The target is S-adenosylmethionine decarboxylase proenzyme from Archaea.

Target sequence: MGALGYNIFADMYGCDNVLDDVEYLRGVMKEAAIKGNMSIVRTIFHRYETHGVTGVVIVKESHLAIHTWPEYSFASVDIFLCGTKSNPYEALKYIELKLRPKKVYTHSIERGMAIEYERIK

Starting nanobody, numbered sequentially along the chain: QVQLVESGGGLVQVGGSLRLSCVVSGSIPSNYIMGWYRQAPGKRREMVADIVSTGETEYAGSVKGRFTISRDNAKKTSYLQMNNVKPEDTGVYYCRLTGRDDYWGQGTQVTVSS

Modelled complex:
């Protein structure tokens, strides 16, 4: 009885003034994936004309995402994984080291519970 | 222990070509990023190019279209092909391996002369 995958959500408040620097954030997220023992497939990062960055790192183990609001010094980080080889908390630890938030809240959610997909099919 | 050995640096005329190599020795999980960085006198070390284990590449704007990074995972080697070099490409070029830990080579000098 288990899940097909899980999400970890991290809300990072009071980050350093780096949240509008798309190239810095791309580097941070790529390195975080590596620290978490993930294999990068590709990255897609977008800087909005006003402010903020949305970035996705596709890994063989699923993905990481970041969304930033530089005007609030806030970043949201999503990690979705299906498998056991990766360490998402090492990835988050690295992101925290580089963004230096004053406060971080994390939540996790299991996805694709066997009790549900076996019952409904 | 992991070691990085660069080779291929030297003197090259403006507009010429040069190929740098970086060989990784030691045991390390294969998912690492191979990169090339450079440092000119009095300046900060800057990224030139990198390549992830699945082959996706990224380049600094100043070298895009002129330099090409590649890697041979079986030989644990990264290559930087430098074409149409300019005086501003002069500097010490460092190989970087980004894995669980970061590793740097000792650097190889590239000097572009007119």
């Amino acid at each position: 009885m288990g899940a097909l995958g899980y999400n970890i959500f991290a809300d990072m408040y009071g980050c350093d003034n780096v949240l509008d620097d798309v190239e810095y954030l791309r580097g941070v997220m790529k390195e975080a994936a590596i620290k978490g023992n993930m294999s990068i497939v590709r990255t897609i990062f977008h800087r909005y004309e006003t402010h903020g960055v949305t970035g996705v790192v596709i890994v063989k183990e699923s993905h990481l995402a970041i969304h930033t609001w530089p005007e609030y010094s806030f970043a949201s980080v999503d990690i979705f994984l299906c498998g056991t080889k990766s360490n998402p908390y090492e990835a988050l630890k690295y992101i925290e080291l580089k963004l230096r938030p004053k406060k971080v809240y994390t939540h996790s959610i299991e996805r694709g519970m066997a009790i549900e997909y076996e019952r409904i099919k | 222990q992991v070691q990085l050995v660069e080779s291929g640096g030297g003197l090259v005329q403006v507009g010429g070509s040069l190929r740098l190599s970086c060989v990784v020795s030691g045991s390390i999980p294969s998912n690492y990023i191979m990169g090339w960085y450079r440092q000119a006198p009095g300046k900060r070390r800057e990224m030139v190019a990198d390549i992830v284990s699945t082959g996706e590449t990224e380049y600094a704007g100043s070298v895009k279209g002129r330099f090409t990074i590649s890697r041979d995972n079986a030989k644990k080697t990264s290559y930087l092909q430098m074409n149409n070099v300019k005086p501003e490409d002069t500097g010490v070029y460092y190989c970087r391996l980004t894995g669980r830990d970061d590793y740097w080579g000792q650097g190889t000098q590239v000097t572009v002369s007119s």

All structures and binding outcomes described here are computed rather than measured.

Predicted binding to the target after T57I is improved. Binder position 57, in CDR2, makes no stable target contact as either threonine or isoleucine. Elsewhere, binder Asn31 trades its hydrogen bond to the backbone of target Met38 for bonds to target Asn37 and Ser39, and binder Asp102 loses its salt bridge to target Lys35. Any benefit is therefore probably indirect. This variant becomes the baseline, the best design so far, on which further edits are made.

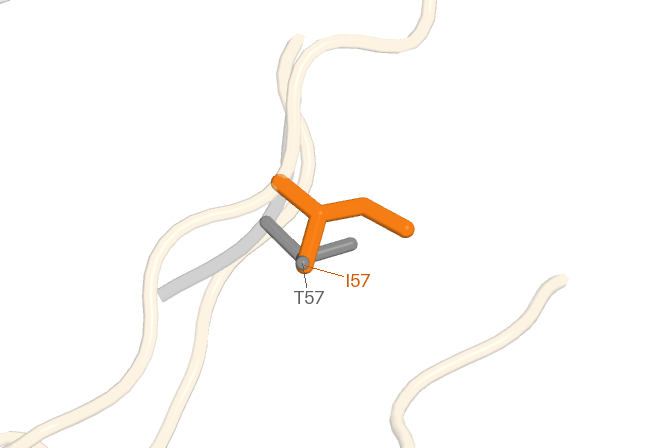
T57I, with the old side chain in gray and the new in orange; target residues, blue in these close-ups, are too distant to appear here. Throughout, dashed lines are the polar contacts of just the one model drawn; the text goes by what most predictions agree on, which may be fewer bonds.

The effect of R96N+G99Q on predicted binding is strongly detrimental, and no reliable complex is modelled. In the baseline's CDR3, Arg96 forms a salt bridge with target Glu31, and the Gly99 backbone hydrogen-bonds to target Lys35. Asparagine removes the positive charge, while glutamine adds bulk where there was no side chain. Either could be responsible.

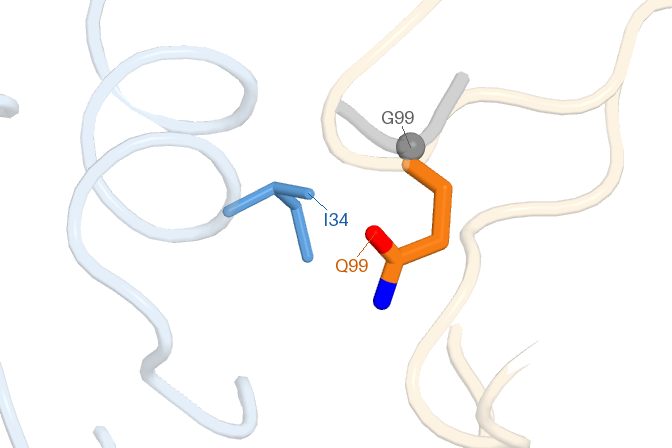
G99Q beside target Ile34.

Under R96Q+D101L, the predicted affinity moves downward. Binder Gln96 does not maintain the contact that arginine made with target Glu31, and Leu101 gives up the aspartate's marginal contact with target Lys35. Binder Asp102 regains its salt bridge to that lysine without rescuing the variant. Lost charge pairing at position 96 is the likelier cause, though it is not isolated.

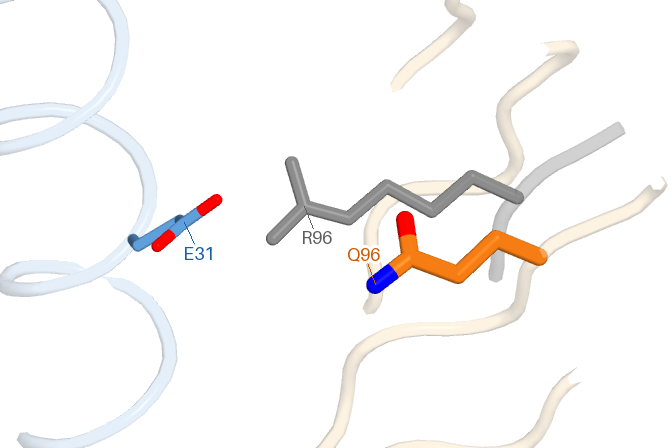
R96Q with target Glu31.

Binding after D50L+R96Y+D101G is predicted to be greatly reduced, with no dependable docking arrangement. In the baseline, CDR2 residue Asp50 pairs with target Lys30 and Arg96 with target Glu31, neighboring opposite charges on one helix. Neither leucine nor tyrosine can form a salt bridge, which plausibly matters more than losing the slight contact between binder Asp101 and target Lys35.

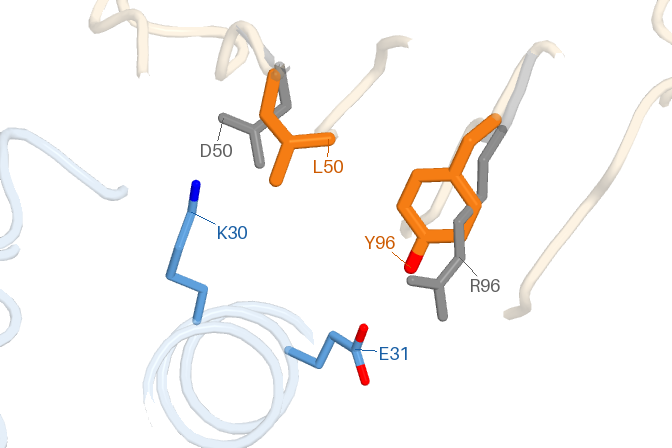
R96Y and D50L, overlaid on the baseline pose, with target Lys30 and Glu31.

The effect of D50F on modelled binding is severely detrimental, and the binder's placement becomes uncertain. This single edit replaces the carboxylate paired with target Lys30 by a large, uncharged ring. It shows that position 50 is sensitive on its own, presumably through lost charge pairing, crowding or both.

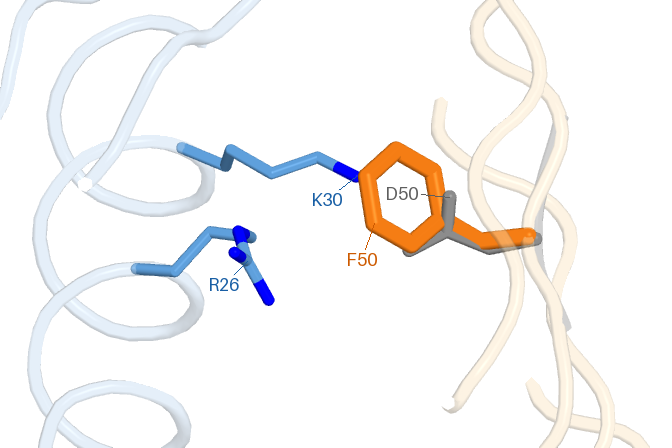
D50F, overlaid on the baseline pose, with target Arg26 and Lys30.

Under R96H+G99Q+D101E, the computed affinity falls sharply, and no credible pose emerges. Histidine is shorter than arginine and mostly neutral, making it a poor substitute opposite target Glu31. Glutamine again replaces the glycine whose backbone bonds to target Lys35, while position 101 keeps its charge. The individual contributions cannot be separated.

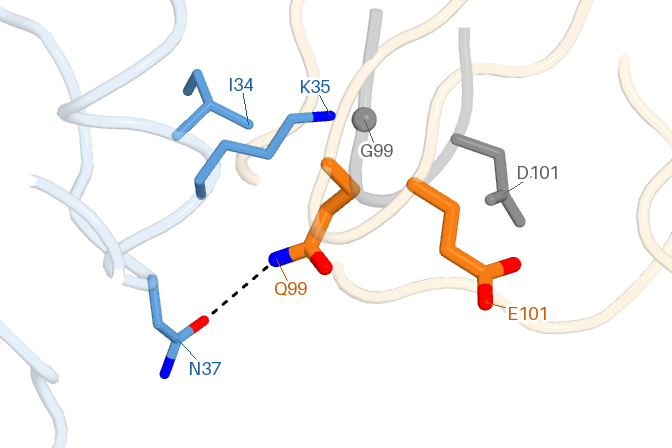
G99Q and D101E with target Ile34, Lys35 and Asn37.

Predicted binding after Y32R+E56T is much reduced, and the model cannot place the binder with confidence. Baseline Tyr32, in CDR1, only grazes target Ile34, while Glu56, in CDR2, lies against Arg42 on a target strand. Adding a positive charge and removing a negative one may be unsuitable near the target's basic side chains, but neither edit is tested alone.

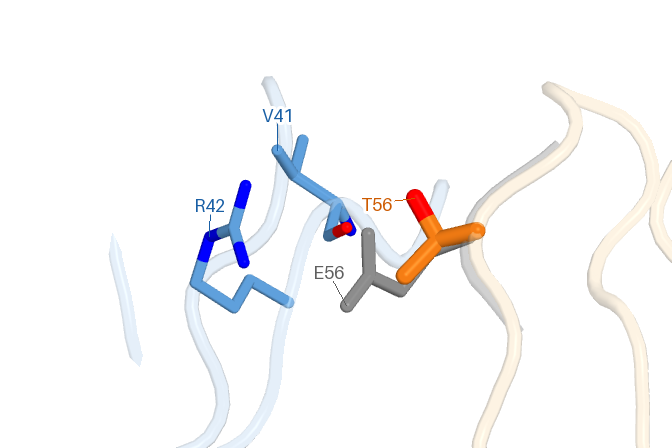
E56T, overlaid on the baseline pose, with target Val41 and Arg42.

The effect of G99D on binding is predicted to be detrimental. Binder Asp99 keeps the backbone hydrogen bond to target Lys35, so the contacts do not explain the decline. Glycine may permit a loop conformation, or a close approach to the target helix, that a side chain makes less favorable.

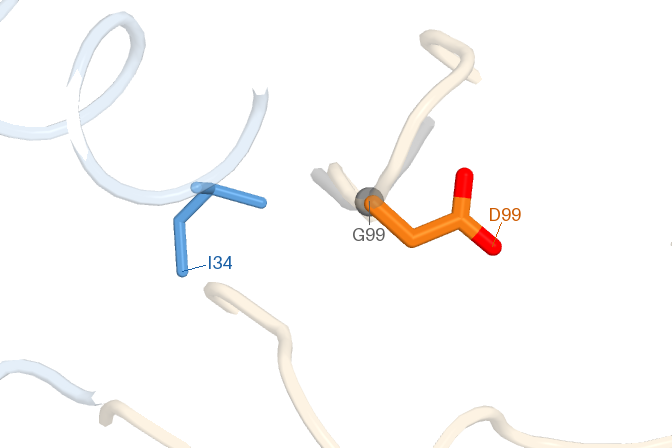
G99D beside target Ile34.

Under Y32N+R96Y, the expected affinity moves downward. Binder Asn32 brushes target Ile34 much as tyrosine did, and Tyr96 reaches target Glu31 with a hydrogen bond in place of the salt bridge. Binder Glu58 loses a hydrogen bond to target Thr43, while Asp102 regains target Lys35. The result is consistent with a neutral donor only partly replacing arginine, although the edit at position 32 may contribute.

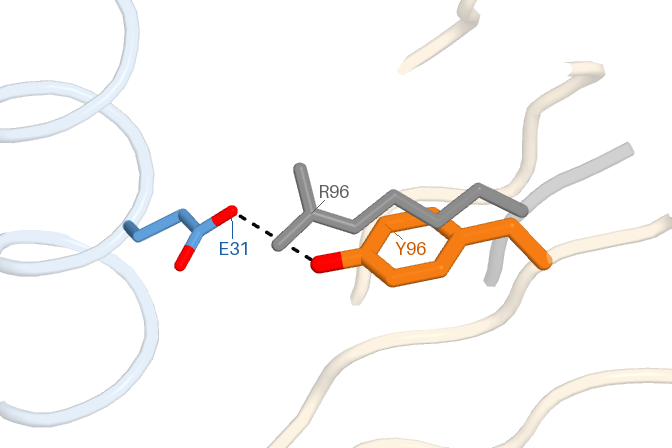
R96Y with target Glu31.

Modelled binding after N31Q+I33L+D50E is reduced. In the binder's CDR1, Gln31 rests against the target loop from Asn37 to Ser39 and retains the hydrogen bond to Ser39, but not that to Asn37. Binder Ile33 had packed against target Lys30, Glu31, Ile34 and Ile40, whereas leucine contacts only Lys30.

The longer binder Glu50 still pairs with target Lys30 but brings its charge close to target Glu31. Binder Glu58 also approaches a like charge, target Glu23, and loses target Thr43, while Asp102 regains its salt bridge. These chemically conservative edits thus appear to cost both packing and charge complementarity.

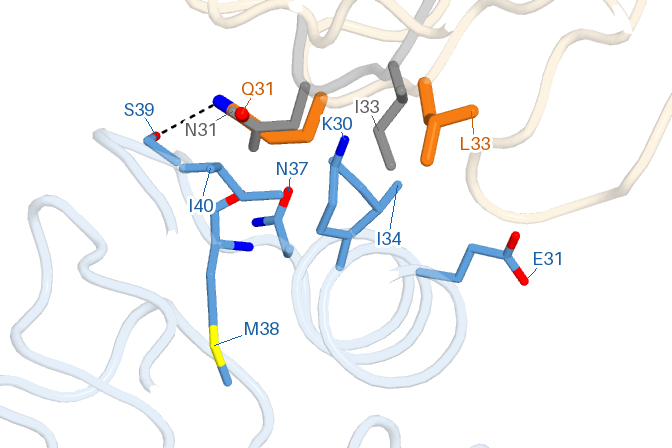
N31Q and I33L with target Lys30, Glu31, Ile34 and the Asn37 to Ile40 loop.

The effect of P29S+T98L+R100Y on predicted binding is roughly neutral, and the baseline is retained. Binder position 29 stays off the interface. In CDR3, Leu98 packs against target Glu31 and Ile34, which threonine only skimmed, and Tyr100 preserves the backbone hydrogen bond to target Lys35. Binder Gly99, however, loses its own bond to that lysine, possibly offsetting the added packing.

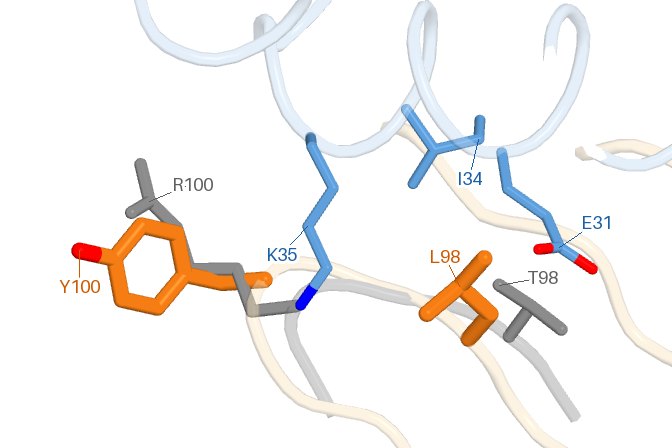
T98L and R100Y with target Glu31, Ile34 and Lys35.

Under G99E, the predicted affinity drops steeply, leaving no well-defined complex. Although target Lys35 is nearby, an acidic side chain is again unhelpful at this binder position. Together with the milder loss for aspartate, this suggests limited room beside target Ile34, or a need for glycine's backbone flexibility.

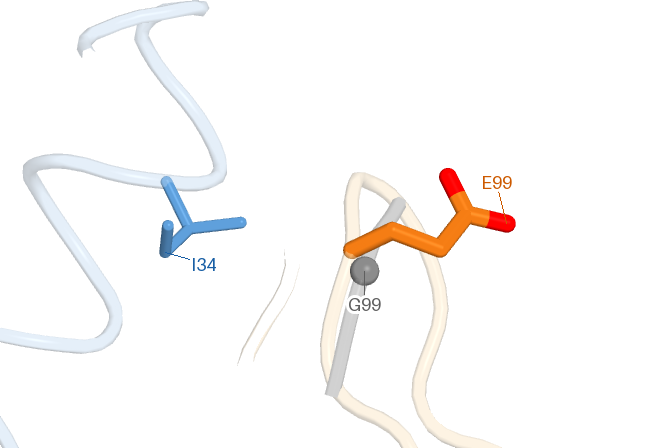
G99E beside target Ile34.

Computed binding after E58R+T98V is greatly reduced, with no trustworthy pose. Baseline Glu58, in CDR2, forms salt bridges with target Arg26 and Lys30 and a hydrogen bond with target Thr43. Arginine would face those basic residues with a like charge. Repulsion is a more plausible explanation than the nearly size-neutral change at binder position 98.

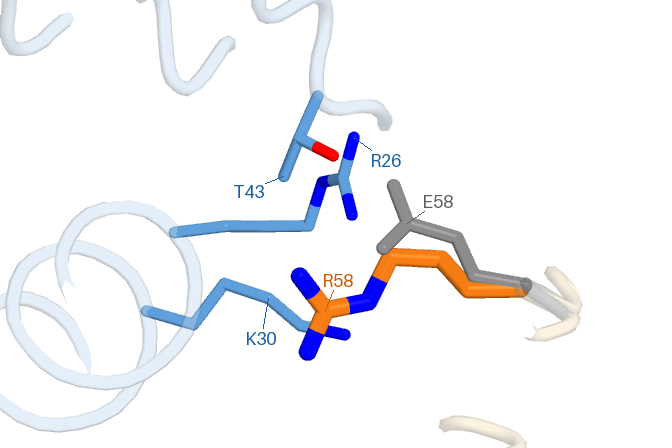
E58R, overlaid on the baseline pose, with target Arg26, Lys30 and Thr43.

The effect of I33G on predicted binding is strongly detrimental, and the binder no longer docks convincingly. Glycine removes the entire side chain that sits against target Ile34 and Ile40 and alongside target Lys30 and Glu31. This probably leaves a gap at the nonpolar center of the interface.

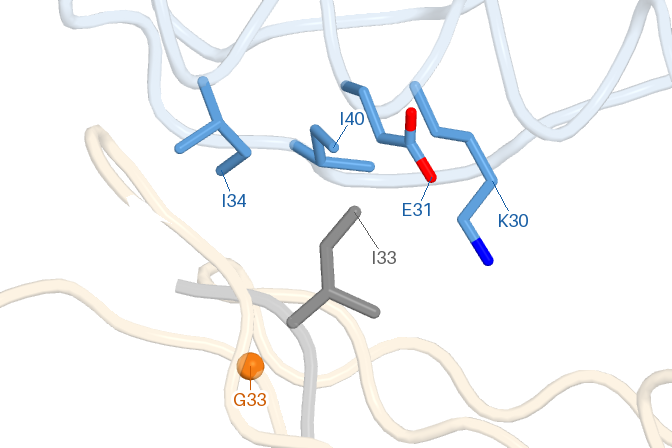
I33G, overlaid on the baseline pose, with target Lys30, Glu31, Ile34 and Ile40.

Under D50V+E56D+D101G, the modelled affinity declines markedly, and the binding geometry is unresolved. Binder Val50 cannot pair with target Lys30, Asp56 has less reach toward target Arg42, and Gly101 lacks the side chain that lay near target Lys35. The outcome matches the other variants that remove the charge at position 50, without isolating that edit.

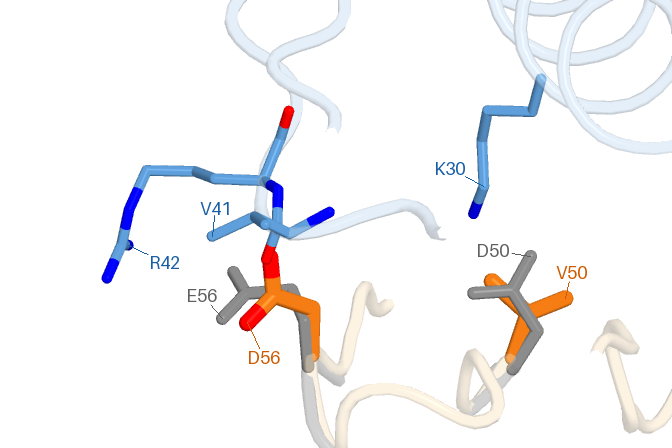
E56D and D50V, overlaid on the baseline pose, with target Lys30, Val41 and Arg42.

Binding after I33V is expected to be much reduced, again without a reliable pose. Valine keeps isoleucine's branching and hydrophobicity and is only one carbon smaller. So large a response suggests that the binder depends on a close fit against target Ile34, Ile40 and their neighbors, which hydrophobicity alone does not supply.

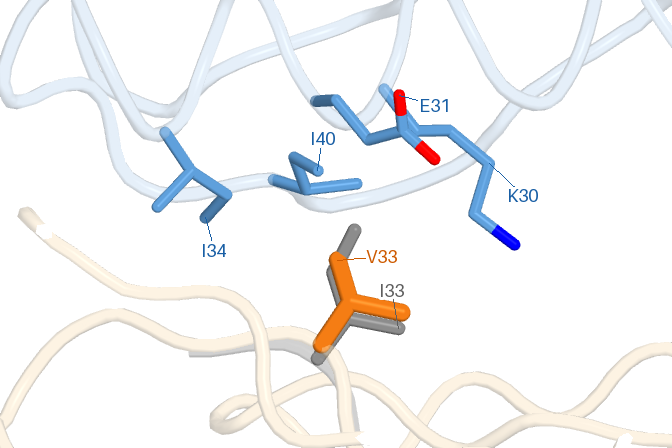
I33V with target Lys30, Glu31, Ile34 and Ile40.

The effect of S30R+E58D on predicted binding is favorable. Binder position 30, in CDR1, has no persistent target contact before or after. The shorter binder Asp58 keeps the salt bridge to target Lys30 but relinquishes target Arg26 and Thr43. The contacts do not account for the gain, though they suggest that an acid at position 58 need not reach those outer partners. Both edits enter the baseline.

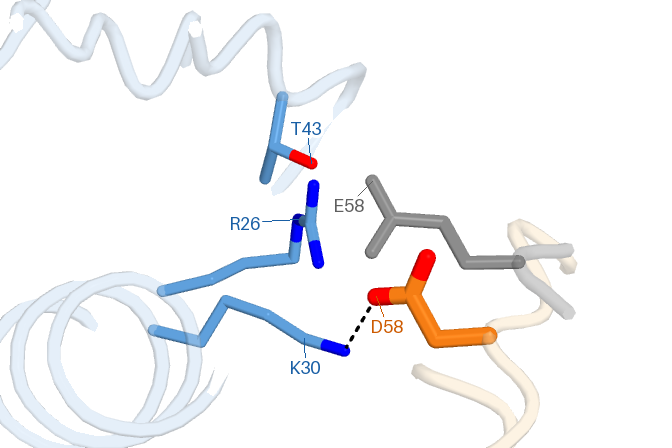
E58D with target Arg26, Lys30 and Thr43.

Under M34L+T98V+R100P, the predicted affinity moves upward. Binder position 34 remains out of contact. Binder Val98 packs against target Glu31 and Ile34, where threonine made only glancing contact, and Pro100 retains the backbone hydrogen bond to target Lys35. Better nonpolar packing and a stiffer CDR3 could each help, but no edit can be credited individually. All are carried forward, and the tolerance of valine here further implicates the charge reversal in the earlier E58R+T98V variant.

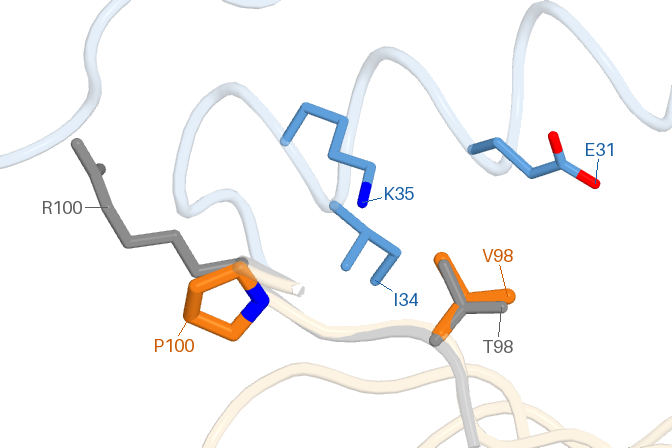
T98V and R100P with target Glu31, Ile34 and Lys35.

Predicted binding after I33S is reduced. The isoleucine in this baseline packs against target Lys30, Glu31 and Ile34, whereas the small, polar serine makes only faint contact with Ile34. Lost packing is the likely cause. The decline is milder than with valine, but the baselines differ, so the substitutions cannot be compared directly.

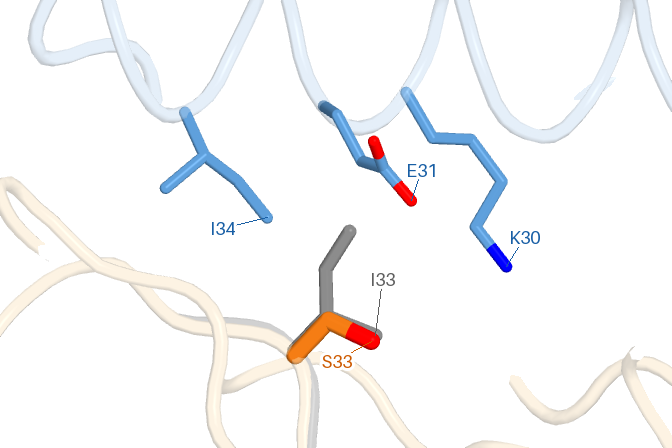
I33S with target Lys30, Glu31 and Ile34.

The best design overall carries S30R+M34L+T57I+E58D+T98V+R100P. It is predicted to bind far better than the starting nanobody, and its modelled interface is of moderate confidence.

Final sequence: QVQLVESGGGLVQVGGSLRLSCVVSGSIPRNYILGWYRQAPGKRREMVADIVSTGEIDYAGSVKGRFTISRDNAKKTSYLQMNNVKPEDTGVYYCRLVGPDDYWGQGTQVTVSS

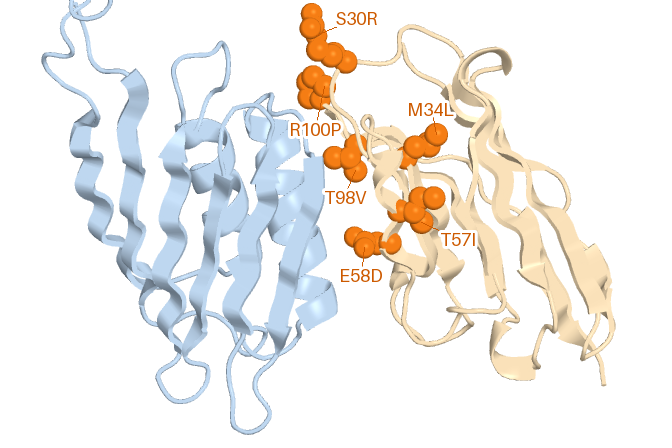
The final complex, with the target in pale blue, the binder in pale orange and side chains that differ from the start as orange spheres.

The predictions favor a binder that combines close nonpolar packing with matched charges along the target helix bearing Lys30, Glu31, Ile34 and Lys35. Isoleucine is preferred at binder position 33, and the best design places Val98 against the same helix. Target Lys30 is best met by aspartates at binder positions 50 and 58, and target Glu31 by Arg96, although that arginine is only ever replaced alongside other edits. Target Lys35 bonds to the binder backbone at Gly99 and Pro100, where glycine is favored at the first position and the second accepts varied side chains. Its salt bridge with binder Asp102 is present in the final model but does not track the outcomes.

Along the adjoining target loop and strand, binder Asn31 hydrogen-bonds to Asn37 and Ser39, Val52 and Thr54 pack against Ile40, Thr54 also bonds to that residue's backbone, and Glu56 lies against Arg42. The backbone of framework residue Gly61 bonds to target Glu23. These contacts belong to the best model, but their importance is not tested individually.

The predictions disfavor shrinking or reshaping binder Ile33, adding a side chain at position 99, removing the charge at position 50 or 96, and placing a positive residue at position 58 opposite target Arg26 and Lys30.